Biochemist: The target is an Aeromicrobium protein containing a phosphotyrosine protein phosphatase I domain, with this sequence: MSSQRFAILAVCTANICRSPIMEALLRAQLDDEEFEVASAGTQGWDLQPMDGMAAMELMRLGHSNTNFRSHAIDTYLVDSADLILTATRSHRSAVLEITPAALRRTFTLLEFAALCDIVDGDDPRALVADASRQRSKAPSDIDIGDPYRRSPEVHRHTADQIDAAVRTISERLNALVAVG

The starting design is a 65-residue minibinder: MSEKERRRKRRRERIEYLKEDLEIVDLALKLTDDKREIKAAIKLREMVRKELAEEEKKAAEEAKE

Structure prediction before any mutation:
């Protein structure tokens, strides 16, 4: 087993709706010999289960996160991650408040997915570095809305948004490690 | 490669990394109007400027070897 995998941290507010879906889908699609995935919340409680409606949407997409427990973000999690993907710009701001040095490796999910079509790199770290250099080319509408306590239609839209972005990101990253 | 050559290579690579950090910070400051991101980026810029100055000083000292 590899002693060092490329670490991705998914971040939202409470770590019960958006980031658990991001985590589950990234983990399911990325090469687990090369990548590891975790998630955390900028606010909220540790050890909470995934939101029931979010879990239903994840199951609809063909996956589950059955042993999931929420985790509050801290400097240790930020420092351990090679790439940080947030649900919104506000979450990105919160990560940078914790650790300013994370600037070049922190993006919203939608921002990074859009950049994946533009950027170059021979490996995941190089890809992230190029994404940071080309950040101005990302679109302006890069937030995923909070589905918590919203209708089933909002939860479905959110899950579909995440799924599409994760597919783009995972295909790009997997291609880099398959060459090796 | 000798030990001195390896040290000098690591220093050059660090200097280039720090210079890229400054470019990335400046870009972030141009793109955001979020007060928290601005404050974090300014803090990062000052930290990077300080470390870059220290690394460039050490590189100048090594050039005299």
């Amino acid at each position: 087993m590899s002693s060092q995998r490329f670490a991705i941290l998914a971040v939202c507010t409470a770590n019960i709706c958006r980031s658990p879906i991001m985590e589950a889908l990234l983990r399911a699609q990325l090469d687990d010999e090369e990548f590891e995935v975790a998630s955390a919340g900028t606010q909220g409680w540790d050890l909470q289960p995934m939101d029931g409606m979010a879990a239903m949407e994840l199951m609809r997409l063909g996956h589950s996160n059955t042993n999931f427990r929420s985790h509050a973000i801290d400097t240790y999690l930020v420092d351990s991650a090679d790439l940080i993907l947030t649900a919104t710009r506000s979450h990105r701001s919160a990560v940078l408040e914790i650790t300013p040095a994370a600037l070049r490796r922190t993006f919203t999910l939608l921002e990074f997915a859009a950049l994946c079509d533009i950027v170059d790199g021979d490996d995941p770290r190089a890809l992230v570095a190029d994404a940071s250099r080309q950040r101005s080319k990302a679109p302006s509408d890069i937030d995923i809305g909070d589905p918590y306590r919203r209708s089933p239609e909002v939860h479905r839209h959110t899950a579909d948004q995440i799924d599409a972005a994760v597919r783009t990101i995972s295909e790009r990253l997997n291609a880099l490690v398959a060459v090796g | 490669m000798s030990e001195k050559e390896r040290r000098r290579k690591r220093r050059r690579e660090r200097i280039e990394y720090l210079k890229e950090d400054l470019e990335i910070v400046d870009l972030a400051l141009k793109l955001t109007d979020d007060k928290r991101e601005i404050k974090a980026a300014i803090k990062l810029r000052e930290m990077v400027r300080k470390e870059l100055a220290e690394e460039e000083k050490k590189a100048a000292e090594e050039a005299k070897e």

How does it sit?

Structural biologist: Every structure and binding effect here is a model prediction, not an experimental finding. The binder lays two helices against the target. On the first, Y17, E20 and D21 gather around target R104, with E20 also reaching R133. I24, V25 and A28 meet target L103, and L31 lies against R135 and S136. The binder's loop residue D34, with R36 and E37 on the second helix, makes polar contacts with target S90, R92, S93 and E97. Binder A40, K43 and L44 cover target P100.

Biochemist: Take that as the template, the best design so far. What about Y to E at position 17 with D to A at 21?

Structural biologist: Predicted affinity is much lower, and the variant cannot be placed reliably. Y17 lay against target R104 with a backbone hydrogen bond, while D21 formed a salt bridge to it. Alanine cannot pair with that charge, though either change could be responsible.

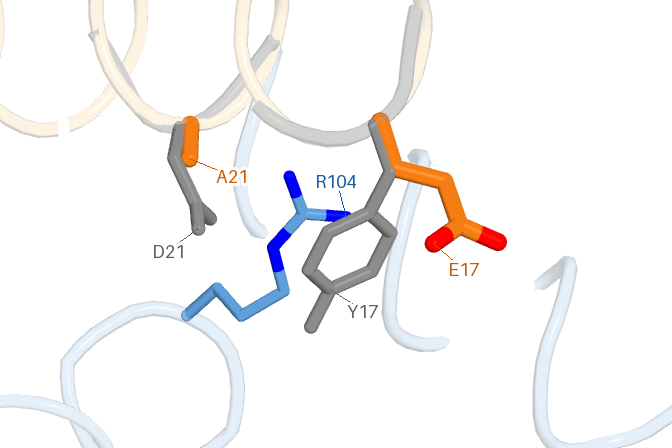
Y to E at 17 and D to A at 21 near target R104, laid onto the template's pose, with old side chains gray, new ones orange and target residues blue. Dashes in these pictures mark polar contacts in a single prediction; a bond that most other predictions lack is treated as absent in the text.

Biochemist: And R to E at position 7 with K to E at 57?

Structural biologist: Predicted affinity is about the same, so the template stays. Neither position keeps steady contact with the target before or after, which probably explains why both charge reversals are tolerated.

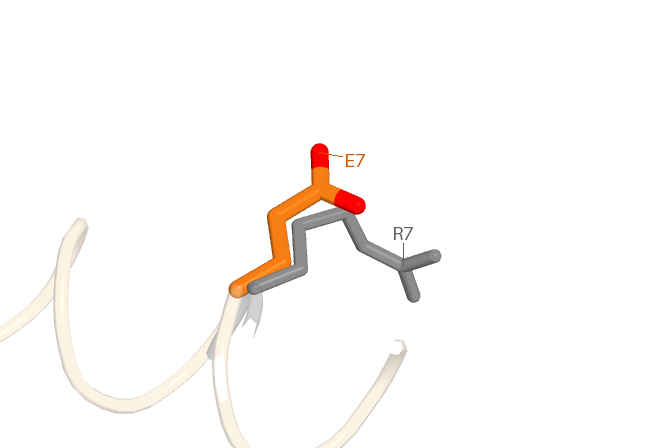
R to E at position 7, with no target residue close enough to draw.

Biochemist: D to Q at position 21 with E to K at 37?

Structural biologist: This gives much lower predicted affinity and no dependable pose. D21 paired with target R104, and E37 with R92. Glutamine removes one negative charge and lysine reverses the other, plausibly undoing both salt bridges.

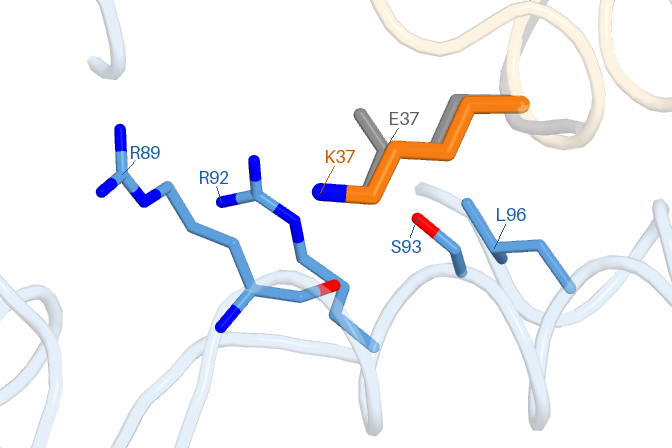
E to K at position 37, laid onto the template's pose near target R89, R92, S93 and L96.

Biochemist: E to R at position 20 with R to S at 36?

Structural biologist: Predicted affinity is far lower, and the placement is uncertain. E20 bridged to target R104 and R133, which an arginine would be expected to repel. Serine is probably too short to replace R36's links to target S90 and E97.

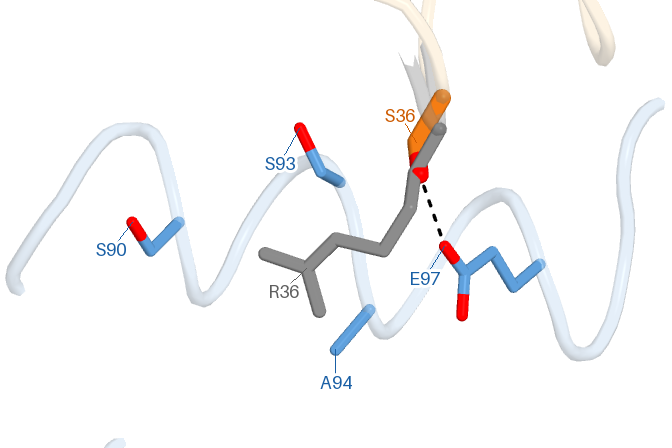
R to S at position 36, near target S90, S93, A94 and E97.

Biochemist: Y to E at position 17 with L to Y at 44?

Structural biologist: Predicted affinity is higher, and this becomes the template. Y44 lies against target P100 and A101, without leucine's contact to L103. E17 has no steady partner, and E20 loses its bridge to R104, so the contacts don't explain the gain. Since E17 is acceptable here, losing D21 looks the likelier problem in the first variant.

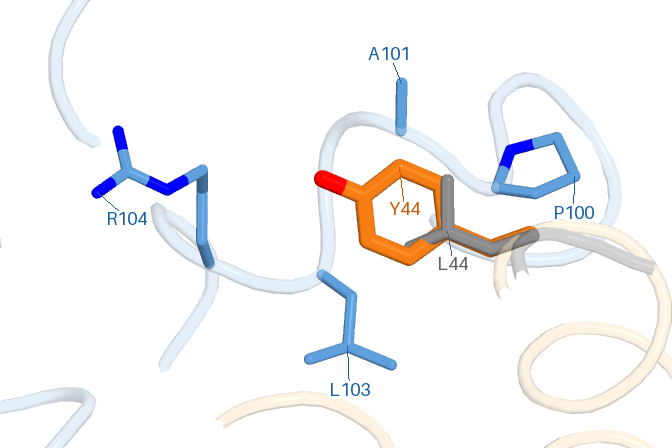
L to Y at position 44, near target P100, A101, L103 and R104.

Biochemist: L to Q at position 27 with L to N at 31?

Structural biologist: The pair has lower predicted affinity. L27 only grazed the target, whereas Q27 meets R133 and hydrogen-bonds to S136. N31 keeps target R135 but loses S136. The new bond may not repay the loss of nonpolar surface against the arginines' carbon chains.

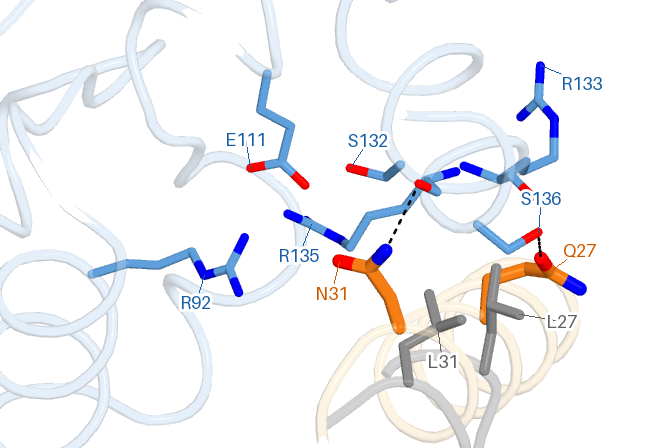
L to Q at 27 and L to N at 31, near target S132, R133, R135 and S136.

Biochemist: L to F at position 31 with A to L at 41?

Structural biologist: Predicted affinity is much lower. F31 keeps target S136 but loses R135. L41 reaches target L103, which alanine only brushed, and I24 gains contact there too. However, A28 loses L103 and K43 loses P100, so the added bulk may disturb how the helices sit.

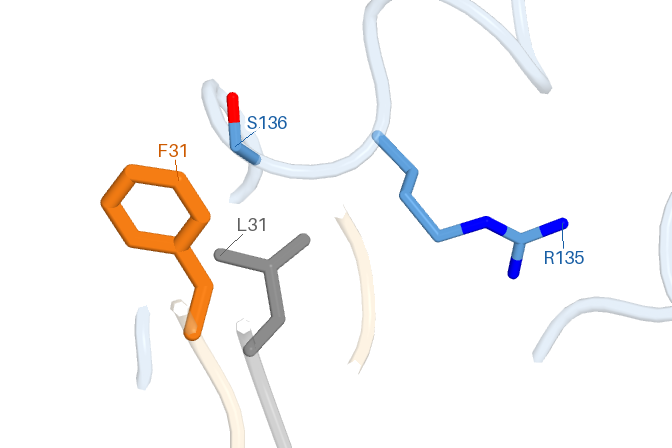
L to F at position 31, near target R135 and S136.

Biochemist: Y to V at position 44, alone?

Structural biologist: Much lower predicted affinity, with no trustworthy pose. The tyrosine covered target P100 and A101. Valine is shorter than either tyrosine or the original leucine and less comfortable in a helix, so it may fail to reach that patch.

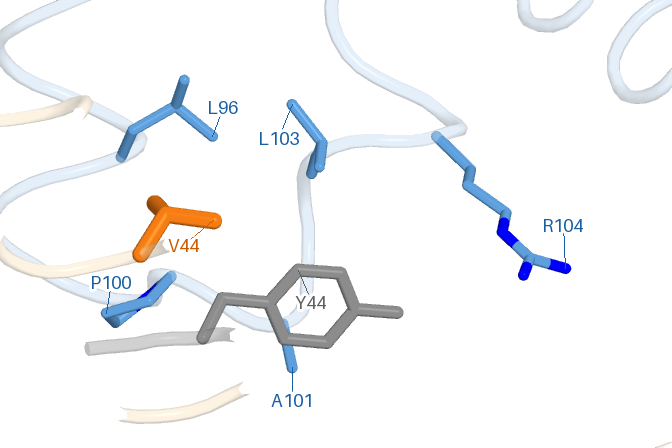
Y to V at position 44, near target P100, A101 and L103.

Biochemist: L to I at position 27 with K to I at 43?

Structural biologist: Predicted affinity is higher, and both changes enter the template. I27 rests against target R133, where leucine made only glancing contact. I43 meets target P100 as lysine did, but offers its nonpolar ring an uncharged partner. Either change could supply the gain.

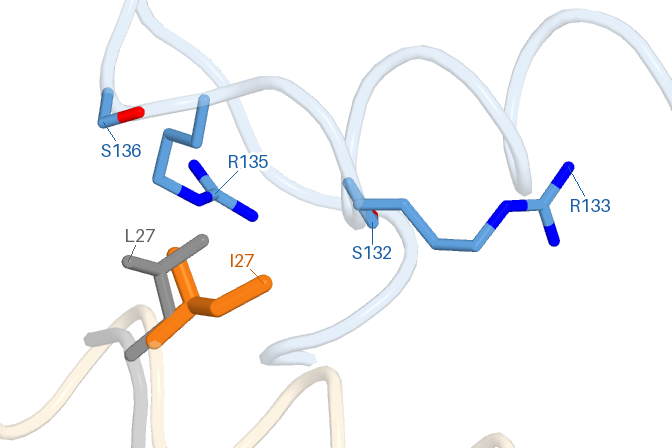
L to I at position 27, near target S132, R133, R135 and S136.

Biochemist: A to F at position 28?

Structural biologist: Predicted affinity is higher with this single change, making it the new template. Alanine touched only target L103, while phenylalanine spans R92, L96, L103 and R135. The ring appears to fill space between the leucines and arginines, outweighing E37's lost contact with L96.

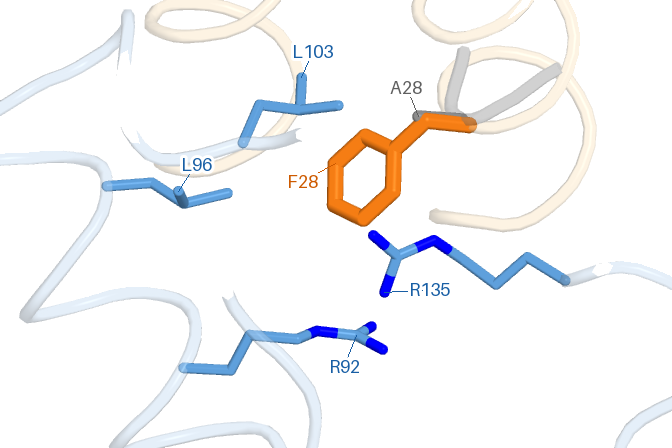
A to F at position 28, near target R92, L96, L103 and R135.

Biochemist: E to Y at position 37?

Structural biologist: Predicted affinity is far lower, and no reliable pose emerges. E37 formed a salt bridge with target R92 and hydrogen-bonded to the side chain and backbone of S93. A bulky, neutral ring probably cannot reproduce that arrangement.

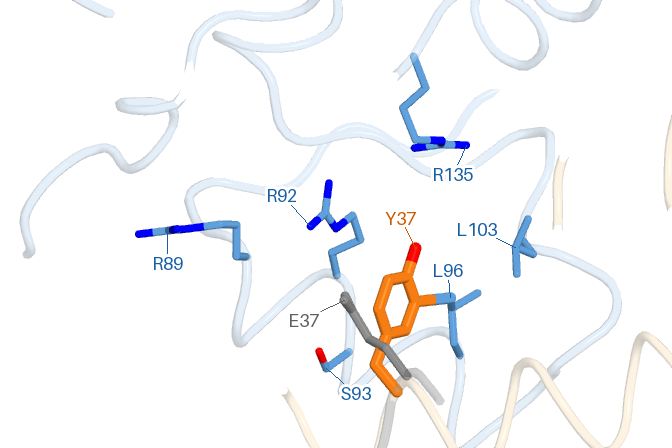
E to Y at position 37, near target R89, R92, S93 and L96.

Biochemist: D to E at position 34 with E to Q at 37?

Structural biologist: Here predicted affinity is lower. E34 still hydrogen-bonds to target S93. Q37 bonds to target R92, S93 and the backbone of R89, but the salt bridge is gone, and R36 loses its bond to the backbone of S90. Alongside the other changes at 37, this suggests that the negative charge matters.

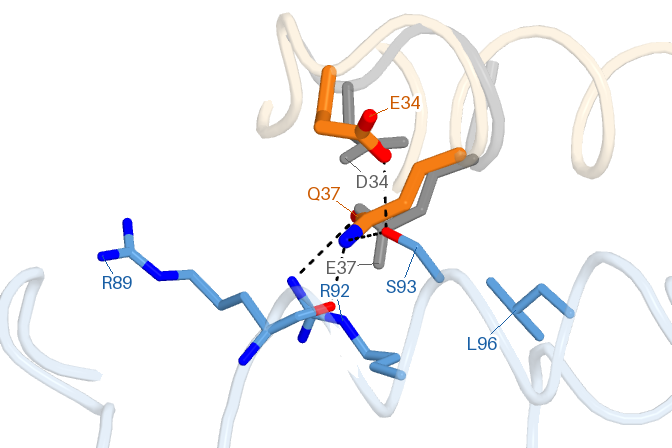
E to Q at 37 and D to E at 34, near target R89, R92, S93 and L96.

Biochemist: I to M at position 24 with F to I at 28?

Structural biologist: The variant's predicted affinity is much lower. M24 keeps target S132 and R133 but loses R104, while I28 keeps L103 and R135 but loses R92 and L96. E37 regains L96 at the expense of its hydrogen bonds to S93, and Y44 loses the L103 contact it has in this template. Removing the ring probably contributes.

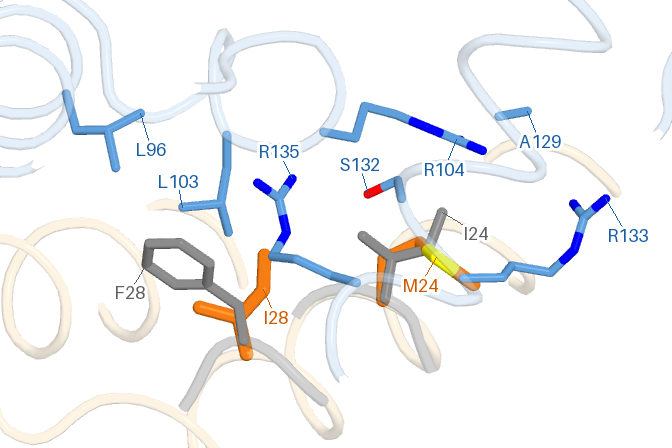
I to M at 24 and F to I at 28, near target L96, L103, R104, S132, R133 and R135.

Biochemist: I to W at position 24 with R to Y at 36?

Structural biologist: Predicted affinity is far lower, and the pose shifts. W24 adds contact with target L103 and a hydrogen bond to the backbone of S132. Y36 hydrogen-bonds to target E97 but gives up the salt bridge, S90 and S93. E20 loses its bridge to R133, I27 leaves R133, and F28 leaves R92. Tryptophan may gain its contacts by displacing its neighbours.

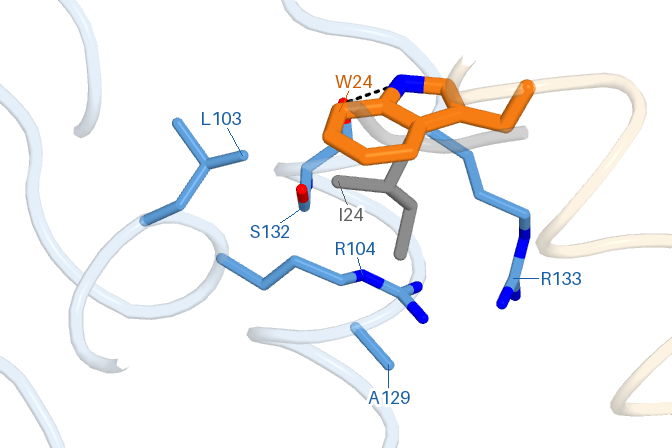
I to W at position 24, near target L103, R104, S132 and R133.

Biochemist: R to I at position 36 with Y to L at 44?

Structural biologist: Predicted affinity is essentially unchanged, and the template stands. L44 covers target P100, A101 and L103, just as Y44 does here. I36 merely touches target E97, without arginine's polar bonds, and E37 loses a hydrogen bond to S93. Arginine therefore seems replaceable, although the two changes could offset each other.

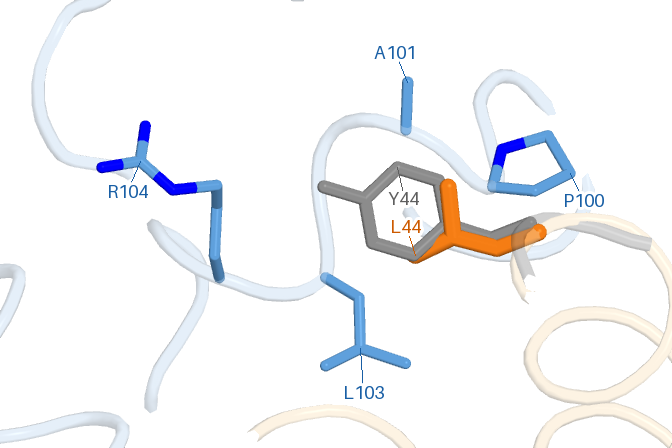
Y to L at position 44, near target P100, A101, L103 and R104.

Biochemist: R to Q at position 36 with A to K at 40?

Structural biologist: Predicted affinity comes out much lower. Q36 hydrogen-bonds to target S93 but loses S90 and the bridge to E97. K40 touches target E97 as well as alanine's partners, L96 and P100, while I43 loses P100 and E37 loses a bond to S93. Given the tolerance for isoleucine at 36, I suspect a long, charged residue crowds the nonpolar patch at 40.

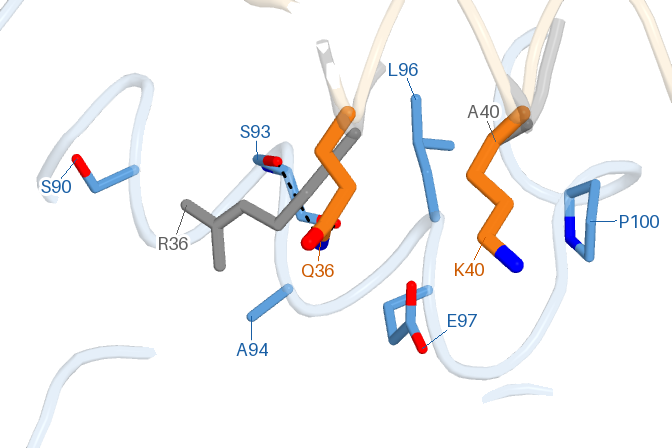
R to Q at 36 and A to K at 40, near target S90, S93, L96, E97 and P100.

Biochemist: I to N at position 24 with A to L at 41?

Structural biologist: Predicted affinity is much lower. N24 hydrogen-bonds to target S132 but loses R133, and L41 has no steady partner. E20 regains its bridge to R104, but R36 loses contact with S93, A40 with L96 and I43 with P100. Polarity at 24 and bulk at 41 are both plausible causes.

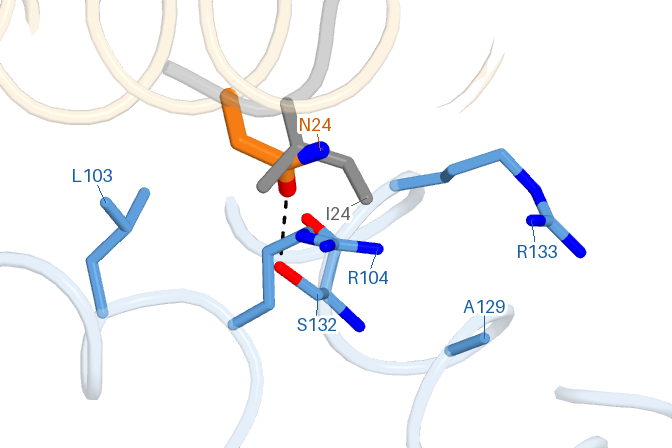
I to N at position 24, near target L103, R104, S132 and R133.

Biochemist: Which design is best overall?

Structural biologist: The template carrying Y to E at 17, L to I at 27, A to F at 28, K to I at 43 and L to Y at 44. Its predicted affinity is much higher than the starting design's, and its interface is modelled with confidence. Its sequence is: MSEKERRRKRRRERIEELKEDLEIVDIFLKLTDDKREIKAAIIYREMVRKELAEEEKKAAEEAKE

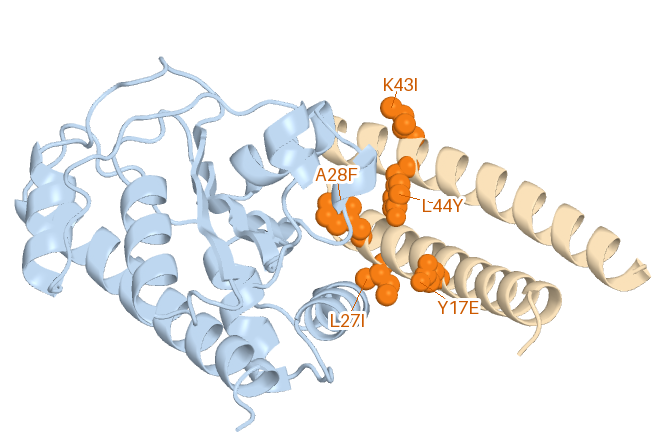
The final complex, with the target pale blue, the binder pale orange and side chains that differ from the start as orange spheres.

Biochemist: So what does this target want from a binder?

Structural biologist: The predictions favor a nonpolar centre with acidic edges. Binder F28, the only gain traced to a single change, lies against target L96 and L103 and the flanking arginines. I24, V25, I27 and L31 provide medium-sized nonpolar side chains along target L103, R104 and the stretch from S132 to S136. Around target P100, the preference is for a small residue at binder position 40, isoleucine at 43, and tyrosine or leucine at 44.

At the edges, the predictions favor binder E20, D21 and E37 facing target R133, R104 and R92 respectively, with D34 bonding to S93. Position 36 seems to allow arginine or isoleucine. They disfavor removing those negative charges, tyrosine at 37 and valine at 44. On the weaker evidence of paired changes, they also disfavor replacing I24, polar residues at 27 and 31, and extra bulk at 31, 40 or 41.